The target was the small subunit of assimilatory nitrite reductase [NAD(P)H] from Planctomycetia.

Target sequence: MGEWRYLCRVDEVPEGRGRTVDAAGARLAVVRDGEIVAVFFDRCPHAGGSLGSGWIEEGELLCPLHRWRFRLRDGRCTTMPGSSANLVESRVEGGEVWGRIGEG

Starting antibody Fv, with heavy chain (HC) and light chain (LC) each numbered sequentially: VH: QVQLPESGPRLVKPSETLSLTCSVSGESISNKYVSWTWIRQHPGKGLEWIGNIYHDGITFYSPSLKTRLTISIDTSKNQFYLRLNSATAADTAVYYCARFGAEKGDGGYISLGVDVWGQGTTVTVSS VL: DIVMTQSPLSLPVTPGEPASISCRSSQSRRSKYPSRFFDWYLQKPGQSPQLLIYLLSKRASGVPDRFSGSGSGTYFTLKISRVEAEDVGVYYCMQGTSTTDTFGQGTKVEIK

The predicted pose of the binder on its target:
Amino acid sequence: MGEWRYLCRVDEVPEGRGRTVDAAGARLAVVRDGEIVAVFFDRCPHAGGSLGSGWIEEGELLCPLHRWRFRLRDGRCTTMPGSSANLVESRVEGGEVWGRIGEG
Amino acid sequence: QVQLPESGPRLVKPSETLSLTCSVSGESISNKYVSWTWIRQHPGKGLEWIGNIYHDGITFYSPSLKTRLTISIDTSKNQFYLRLNSATAADTAVYYCARFGAEKGDGGYISLGVDVWGQGTTVTVSS
Amino acid sequence: DIVMTQSPLSLPVTPGEPASISCRSSQSRRSKYPSRFFDWYLQKPGQSPQLLIYLLSKRASGVPDRFSGSGSGTYFTLKISRVEAEDVGVYYCMQGTSTTDTFGQGTKVEIK
Repeated sequence: MGEWRYLCRVDEVPEGRGRTVDAAGARLAVVRDGEIVAVFFDRCPHAGGSLGSGWIEEGELLCPLHRWRFRLRDGRCTTMPGSSANLVESRVEGGEVWGRIGEG
Repeated sequence: QVQLPESGPRLVKPSETLSLTCSVSGESISNKYVSWTWIRQHPGKGLEWIGNIYHDGITFYSPSLKTRLTISIDTSKNQFYLRLNSATAADTAVYYCARFGAEKGDGGYISLGVDVWGQGTTVTVSS
Repeated sequence: DIVMTQSPLSLPVTPGEPASISCRSSQSRRSKYPSRFFDWYLQKPGQSPQLLIYLLSKRASGVPDRFSGSGSGTYFTLKISRVEAEDVGVYYCMQGTSTTDTFGQGTKVEIK
């Protein structure tokens, strides 16, 4: 249903961290853990902390506000089971990160 | 100015429930960016974290206390509470209520650590 | 559970000289990125604790720039570049996980 949108280059995402990107009227978090790149809507489901301002610990993304942890593969919260960050379908092509974003 | 006075009985009998209130002033306890915490300090000893509660009632407790511990929040009174069941002499301490603050960073809010502390109240568990 | 081990436990100082306090975390060293939920607190005599450093190295509001924090892996340091008489008290490190916070035992800093 969504359209593929260019988000950023992989090398613009700090290793073990993230950055925020505005695309198609949405704020997104692009995070990197070595070869793994994941994209989320930026808003943490708990209290709206910025996931793109977070960092990686032990293969999971930590929200910098309340330290909730999310799996990069599926966005499931390991701190509070039953909660999830909103994962965006993404791919890396030629060093570029692309995300599939529905109309806003 | 945010203030966090603690109140409650200063003497608790062994096996009874230790109960404290933190009355938050200068800020709404419903602030979703911060969390509210209890910390204690045993006589002549260091600090021990007890637990946190968020605006939405979600709690995290020290593993050593969690089987006896309840932290709760009442947004209508702008208060949060500590209840520690089955008190023993080992629970004698100064109890602080405190705030894990937040600040807006470049992309959104981030945690500040424990940036506001109450003055502390001494609770003695003795017969 | 994380255990935080502070060193030294007692630190006599002379005003004007540097001072350093360390904490070691029992947290696993297998993470390839450092833990960033790490704070330093000062409890001056007769007072409630106050925040000095959060997120490893950020100074809290109003904290003089003579205080600095650093750390990597499981080893963390608070430095005071030039100790002043008002810096006496007990210093605590604290490390947080997503669900817990753990204080060190404290380091008592006093004028010798």

All structures and binding outcomes described here were computed, and none was measured.

The first variant put glycine in place of HC Ser111, and it was predicted to bind more tightly than its parent, the starting design. This CDR-H3 residue made a backbone-to-backbone hydrogen bond with target Pro64, which needed no side chain and survived the substitution. Elsewhere, HC Phe100 began to pack against target Arg67. Glycine takes less room and allows more backbone conformations than serine, so it may have let the loop settle more comfortably against the target. This variant became the parent.

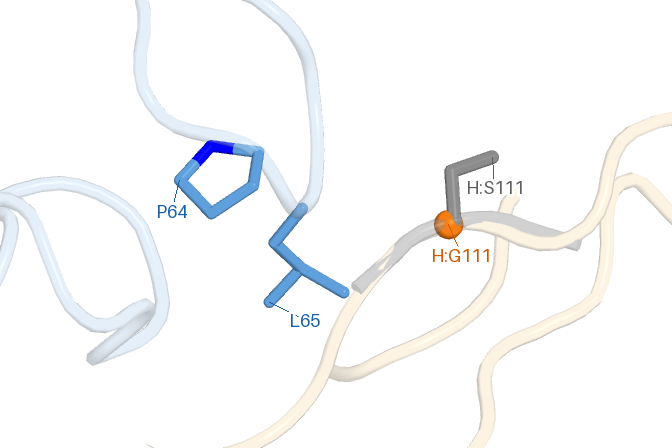
Glycine in place of HC Ser111, near target Pro64 and Leu65, with the old side chain in gray, the new one in orange and the target's residues in blue. Here and below, any dashes link polar atoms that lie close in one sampled model; the text goes by what most predictions agree on, which may be fewer bonds.

Glutamate in place of LC Arg36 was worth a look because it severely impaired predicted binding. In the parent, this CDR-L1 arginine rested against target Trp55 and lay close to target Arg17, a like charge. Reversing the charge might have been expected to help, yet the variant could not be placed on the target with confidence, leaving no reliable contacts to explain the result. One possibility was that a carboxylate suited the wider surroundings poorly, since the same loop faced target Glu15, Asp33 and Glu57. The parent was kept.

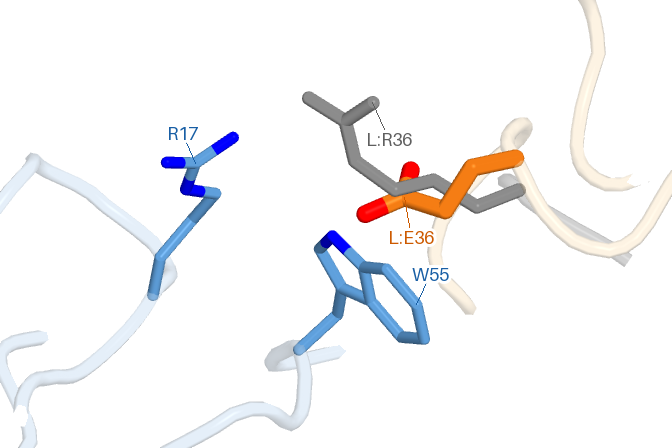
Glutamate in place of LC Arg36, with the variant laid onto the parent's pose beside target Arg17 and Trp55.

With leucine in place of HC Ala102, modelled binding strength seemed lower than the parent's. The CDR-H3 alanine had only grazed target Leu65, and the larger leucine found no lasting contact at all. Meanwhile HC Phe100 came away from target Arg67, and HC Tyr109 from target Leu65. The added bulk probably disturbed the loop without reaching a hydrophobic partner, and the substitution was dropped.

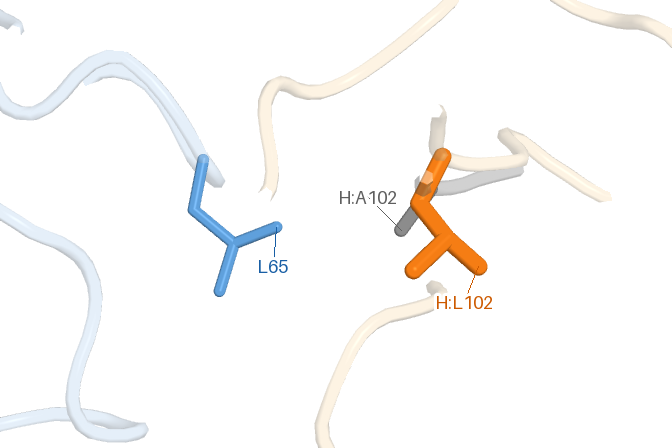
Leucine in place of HC Ala102, shown with target Leu65.

The computed affinity conferred by asparagine in place of HC Phe60 trailed that of the parent. The phenyl ring, in CDR-H2, had lain against target Thr79 and Met80, whereas the short, polar asparagine held no steady contact. LC Ser98 also lost its hydrogen bond and packing with target Thr79, and the backbone of HC Gly107 lost a hydrogen bond to target Ser50. Methionine and the methyl group of threonine are good partners for an aromatic ring, so this patch appeared to need a large nonpolar cover. Phenylalanine stayed.

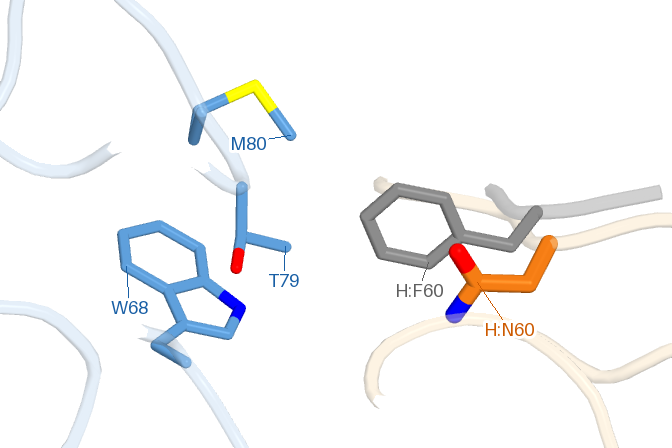
Asparagine in place of HC Phe60, shown with target Trp68, Thr79 and Met80.

Glutamine was tried in place of HC Tyr109, and predicted binding dropped. Both side chains packed against target Leu65 from CDR-H3, so the direct contact did not explain the difference. The one contact lost was the hydrogen bond from the HC Gly107 backbone to target Ser50. The rigid ring may have supported the loop's shape better than a flexible glutamine could. The parent was retained.

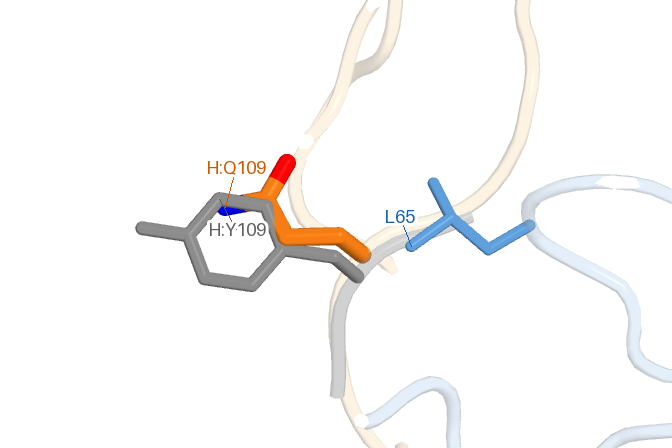
Glutamine in place of HC Tyr109, shown with target Leu65.

The modelled outcome of leucine in place of LC Gly96 was a more stable complex. Glycine at this CDR-L3 position had scarcely reached target Arg67, while leucine packed against it. Although arginine is charged at its tip, its stem of methylene groups offers a nonpolar surface, and covering that residue plausibly supplied the gain. HC Tyr109 lost its packing on target Leu65, which suggested that this contact was dispensable. The variant became the new parent, carrying both HC Gly111 and LC Leu96.

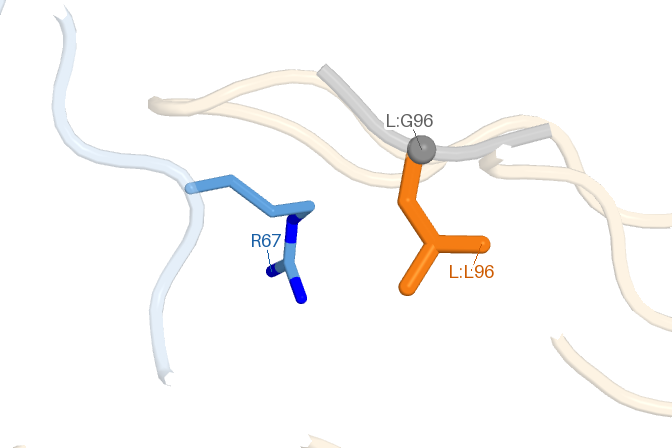
Leucine in place of LC Gly96, shown with target Arg67.

Glutamate in place of HC Asp56 gave a binder predicted to be on par with the parent. Either acid, projecting from CDR-H2, formed a hydrogen bond with target His46. The site apparently accommodated an extra methylene group but gained nothing from the longer reach, and aspartate remained.

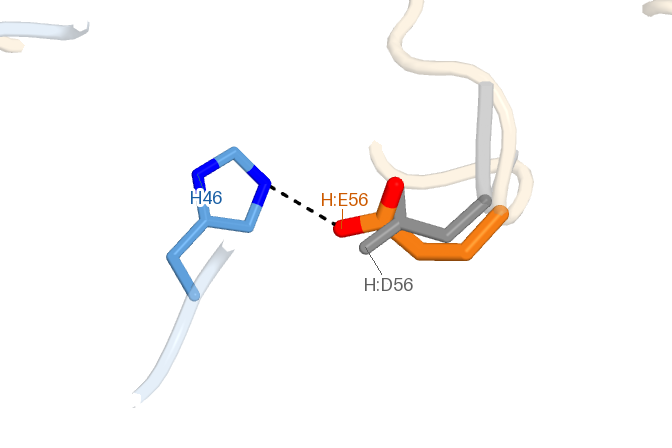
Glutamate in place of HC Asp56, shown with target His46.

Valine in place of LC Arg36 deserved attention because it left predicted binding about where it was. Valine preserved the packing against target Trp55 and removed the positive charge near target Arg17, while neighbouring LC Phe37 gained a contact with target Glu57. The repulsion may have cost little, or its relief may have been offset by the loss of the longer side chain. Since arginine could be spared, the earlier result with glutamate more likely reflected the acid that was introduced. The parent did not change.

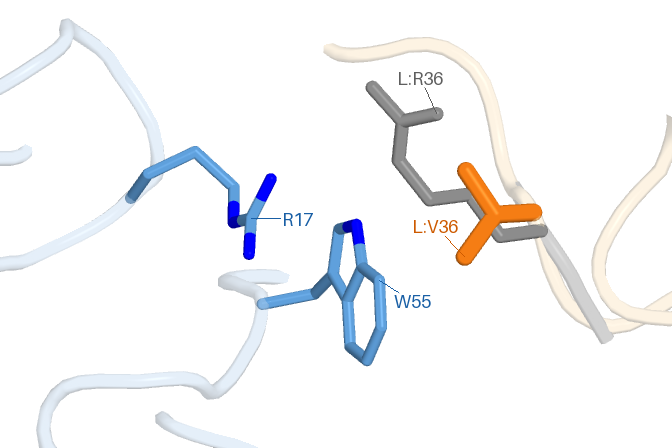
Valine in place of LC Arg36, shown with target Arg17 and Trp55.

For the variant with aspartate in place of LC Thr97, computed binding strength seemed level with the parent's. The CDR-L3 threonine had used its backbone to hydrogen-bond with target Arg67, and the aspartate instead formed a salt bridge with target Arg69. This looked like an even trade, perhaps because a charged pair must give up favorable contacts with water in order to form. Threonine was kept.

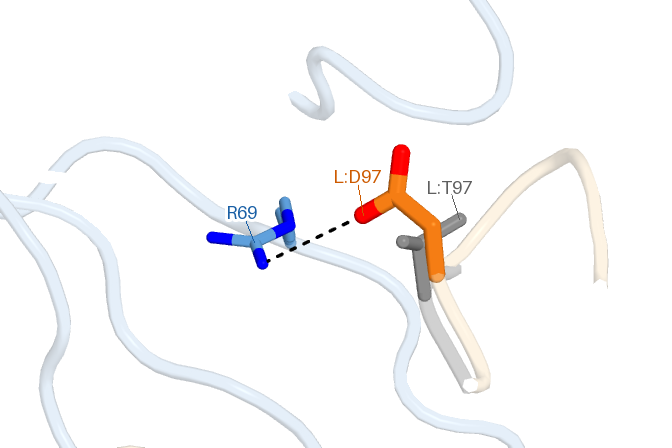
Aspartate in place of LC Thr97, shown with target Arg69.

The next variant combined lysine in place of HC Ala102, leucine in place of HC Tyr109 and leucine in place of LC Ser98, and its predicted affinity fell far short of the parent's. No dependable binding arrangement emerged. In the parent, the two CDR-H3 residues had only brushed the target, alanine at Leu65 and tyrosine at Pro64 and Leu65. The CDR-L3 serine was more closely engaged, fitting against target Arg67, Arg69 and Thr79 and hydrogen-bonding to that threonine. Leucine there would have added bulk and removed a hydroxyl, but enlarging HC Ala102 and replacing HC Tyr109 had each been unfavorable before, so no single substitution could be blamed. None was carried forward.

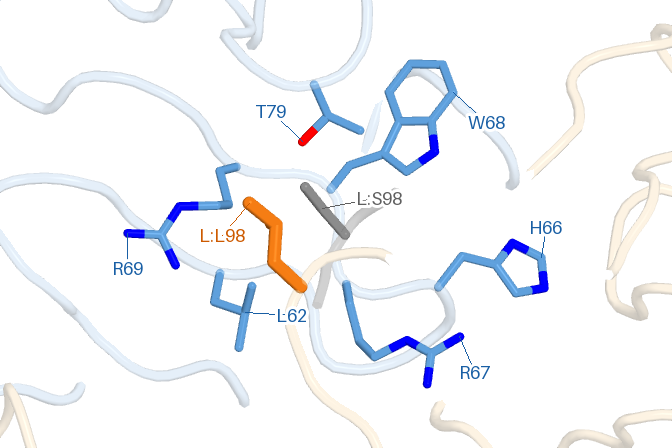
Leucine in place of LC Ser98, shown with target Leu62, His66, Arg67, Trp68, Arg69 and Thr79.

Tyrosine in place of HC Gly111, lysine in place of LC Tyr33 and glycine in place of LC Ser35 were tried together, and modelled binding dropped steeply. The variant's position on the target was again uncertain. In the parent, LC Tyr33 in CDR-L1 had nestled against target Glu15, Gly16, Asp33 and Ile56, with hydrogen bonds to both acids and to the backbone of target Gly34. Lysine offered a complementary charge but could hardly have reproduced that fit. Glycine removed the side chain of a serine that had hydrogen-bonded to target Glu57, and the new tyrosine added bulk where CDR-H3 met the backbone of target Pro64. Any of these could have contributed, and all were discarded.

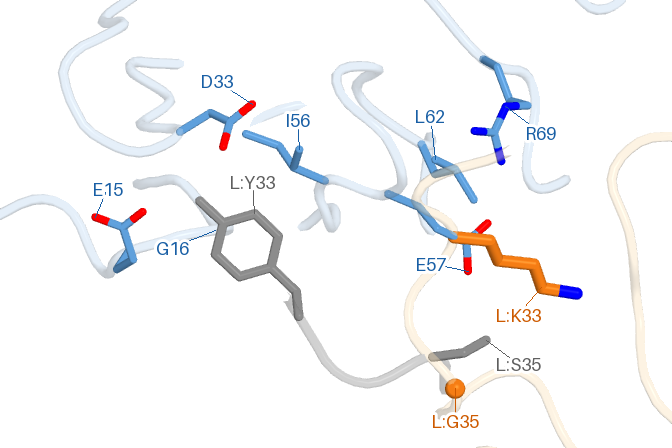
Lysine in place of LC Tyr33 and glycine in place of LC Ser35, with the variant laid onto the parent's pose beside target Glu15, Gly16, Asp33, Ile56, Glu57, Leu62 and Arg69.

The predicted effect of leucine in place of HC Tyr54 was to destabilize the complex greatly. This CDR-H2 tyrosine had spanned target His46 and His66, but leucine reached only His66. HC Phe60 also parted from target Met80, and LC Ser98 lost its packing and hydrogen bond with target Thr79. New contacts of HC Tyr109 with target Leu65 and of LC Phe37 with target Pro64 did not compensate. A broad aromatic ring probably suited the pair of histidines and helped keep the surrounding interface aligned. Tyrosine was retained.

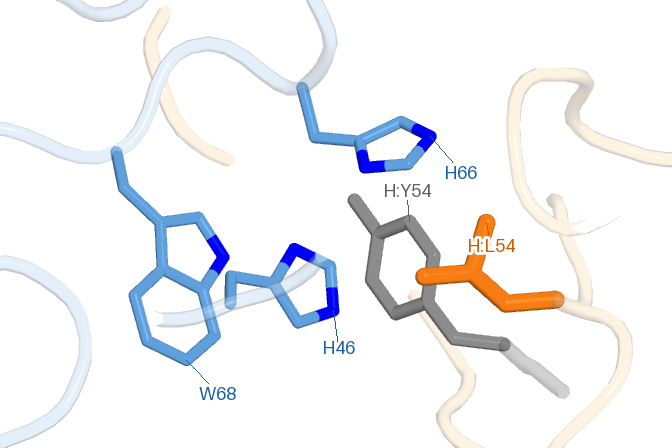
Leucine in place of HC Tyr54, shown with target His46, His66 and Trp68.

Leucine in place of HC Phe60, alanine in place of LC Arg29 and alanine in place of LC Leu96 gave a binder expected to be much looser than the parent. Like asparagine before it, leucine failed to maintain the ring's contacts with target Thr79 and Met80, hinting that nonpolar character alone was insufficient. LC Ala96 only skimmed target Arg67, and LC Ser98 lost its packing there too. In CDR-L1, LC Ala29 gave up a marginal contact with target Glu58. Packing appeared between LC Arg36 and target Arg17 and between LC Phe37 and target Pro64, evidently without making up the losses. The separate effects could not be untangled, and the parent stood.

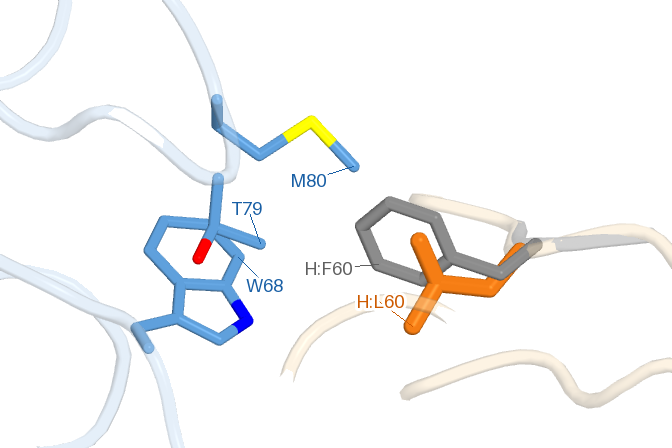
Leucine in place of HC Phe60, shown with target Trp68, Thr79 and Met80.

A variant with asparagine in place of HC Gly107, asparagine in place of LC Arg29 and valine in place of LC Arg36 merited a look because it improved predicted binding. In CDR-H3, the glycine's backbone hydrogen bond to target Ser50 gave way to hydrogen bonds from asparagine to target Thr20 and Ser53, along with packing on Thr20. An amide can both donate and accept hydrogen bonds, which suits such hydroxyl-bearing partners. LC Asn29 remained at the fringe of target Glu58, while LC Arg30 gained packing on that residue. LC Val36 again lay against target Trp55 without the like charge near target Arg17, and HC Lys32 no longer sat close to target Arg43. Valine alone had made little difference, so HC Asn107 was a plausible source of the gain, though no variant isolated it. All three substitutions passed into the new parent.

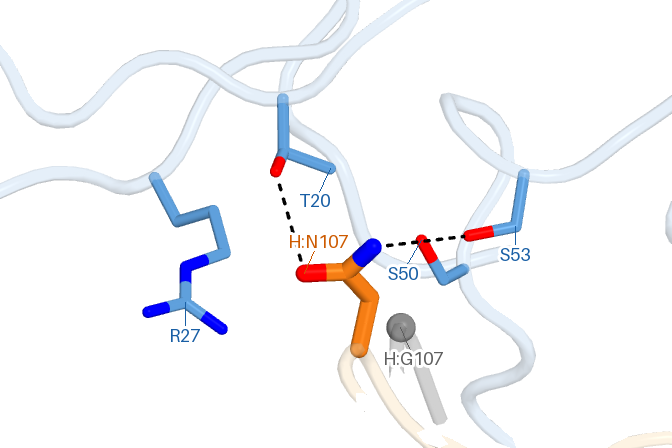
Asparagine in place of HC Gly107, shown with target Thr20, Arg27, Ser50 and Ser53.

With methionine in place of HC Val34, modelled binding strength seemed about equal to the parent's. Both residues at this CDR-H1 position made only glancing contact with target His66, so the longer side chain added nothing evident. HC Asn107 lost its hydrogen bond to target Ser53, which suggested that this bond was not essential. Valine stayed.

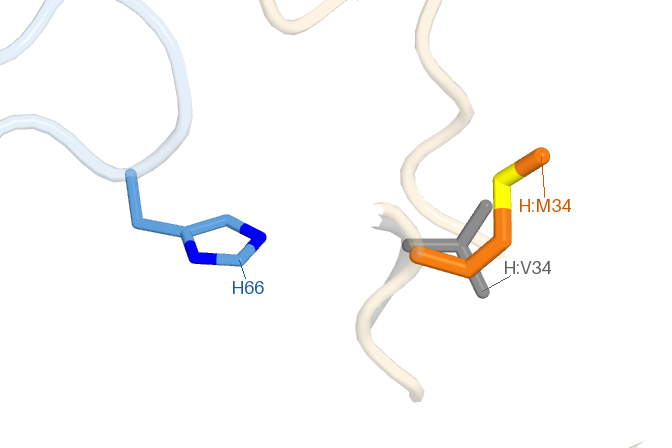
Methionine in place of HC Val34, shown with target His66.

The best design overall therefore carried asparagine in place of HC Gly107, glycine in place of HC Ser111, asparagine in place of LC Arg29, valine in place of LC Arg36 and leucine in place of LC Gly96. It was predicted to bind far better than the starting design, and its interface was modelled with confidence.

Final sequence: VH: QVQLPESGPRLVKPSETLSLTCSVSGESISNKYVSWTWIRQHPGKGLEWIGNIYHDGITFYSPSLKTRLTISIDTSKNQFYLRLNSATAADTAVYYCARFGAEKGDNGYIGLGVDVWGQGTTVTVSS VL: DIVMTQSPLSLPVTPGEPASISCRSSQSNRSKYPSVFFDWYLQKPGQSPQLLIYLLSKRASGVPDRFSGSGSGTYFTLKISRVEAEDVGVYYCMQLTSTTDTFGQGTKVEIK

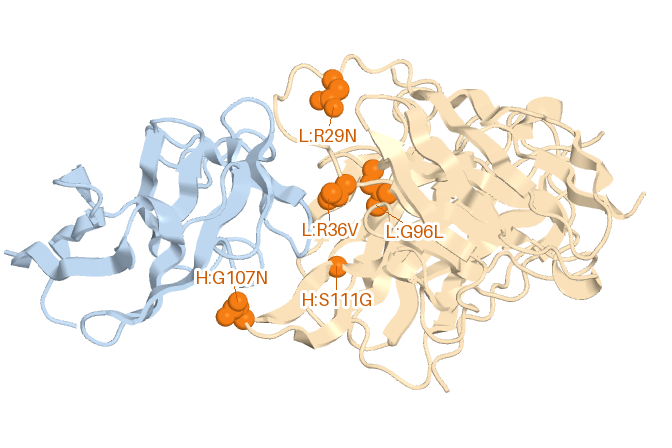
The whole final complex, with the target in pale blue, the binder in pale orange and the side chains that differ from the start as orange spheres.

Taken together, the predictions favored aromatic side chains in CDR-H2, with HC Tyr54 across target His46 and His66 and HC Phe60 over target Thr79 and Met80. Beside them, either acid at HC position 56 could hydrogen-bond to target His46. In CDR-H3 they favored glycine at position 111, against the backbone of target Pro64, a small residue at 102 and tyrosine at 109. Asparagine at HC position 107, facing target Thr20 and Ser53, was favored as part of a combination.

On the light chain, the preferred design surrounded target Arg67 with nonpolar packing from LC Phe37 and Leu96, a backbone hydrogen bond from LC Thr97 and a salt bridge from LC Asp101, while the small, polar LC Ser98 also reached target Thr79. CDR-L1 met the target's acidic residues with LC Arg30, Lys32, Tyr33 and Ser35, and either valine or arginine at LC position 36 covered target Trp55. The predictions argued against glutamate at that position, added bulk at HC position 102 and nonaromatic replacements at HC positions 54, 60 and 109. Less certainly, because the evidence came from combined substitutions, they also discouraged enlarging HC Gly111 or LC Ser98 and giving up LC Tyr33 or Ser35.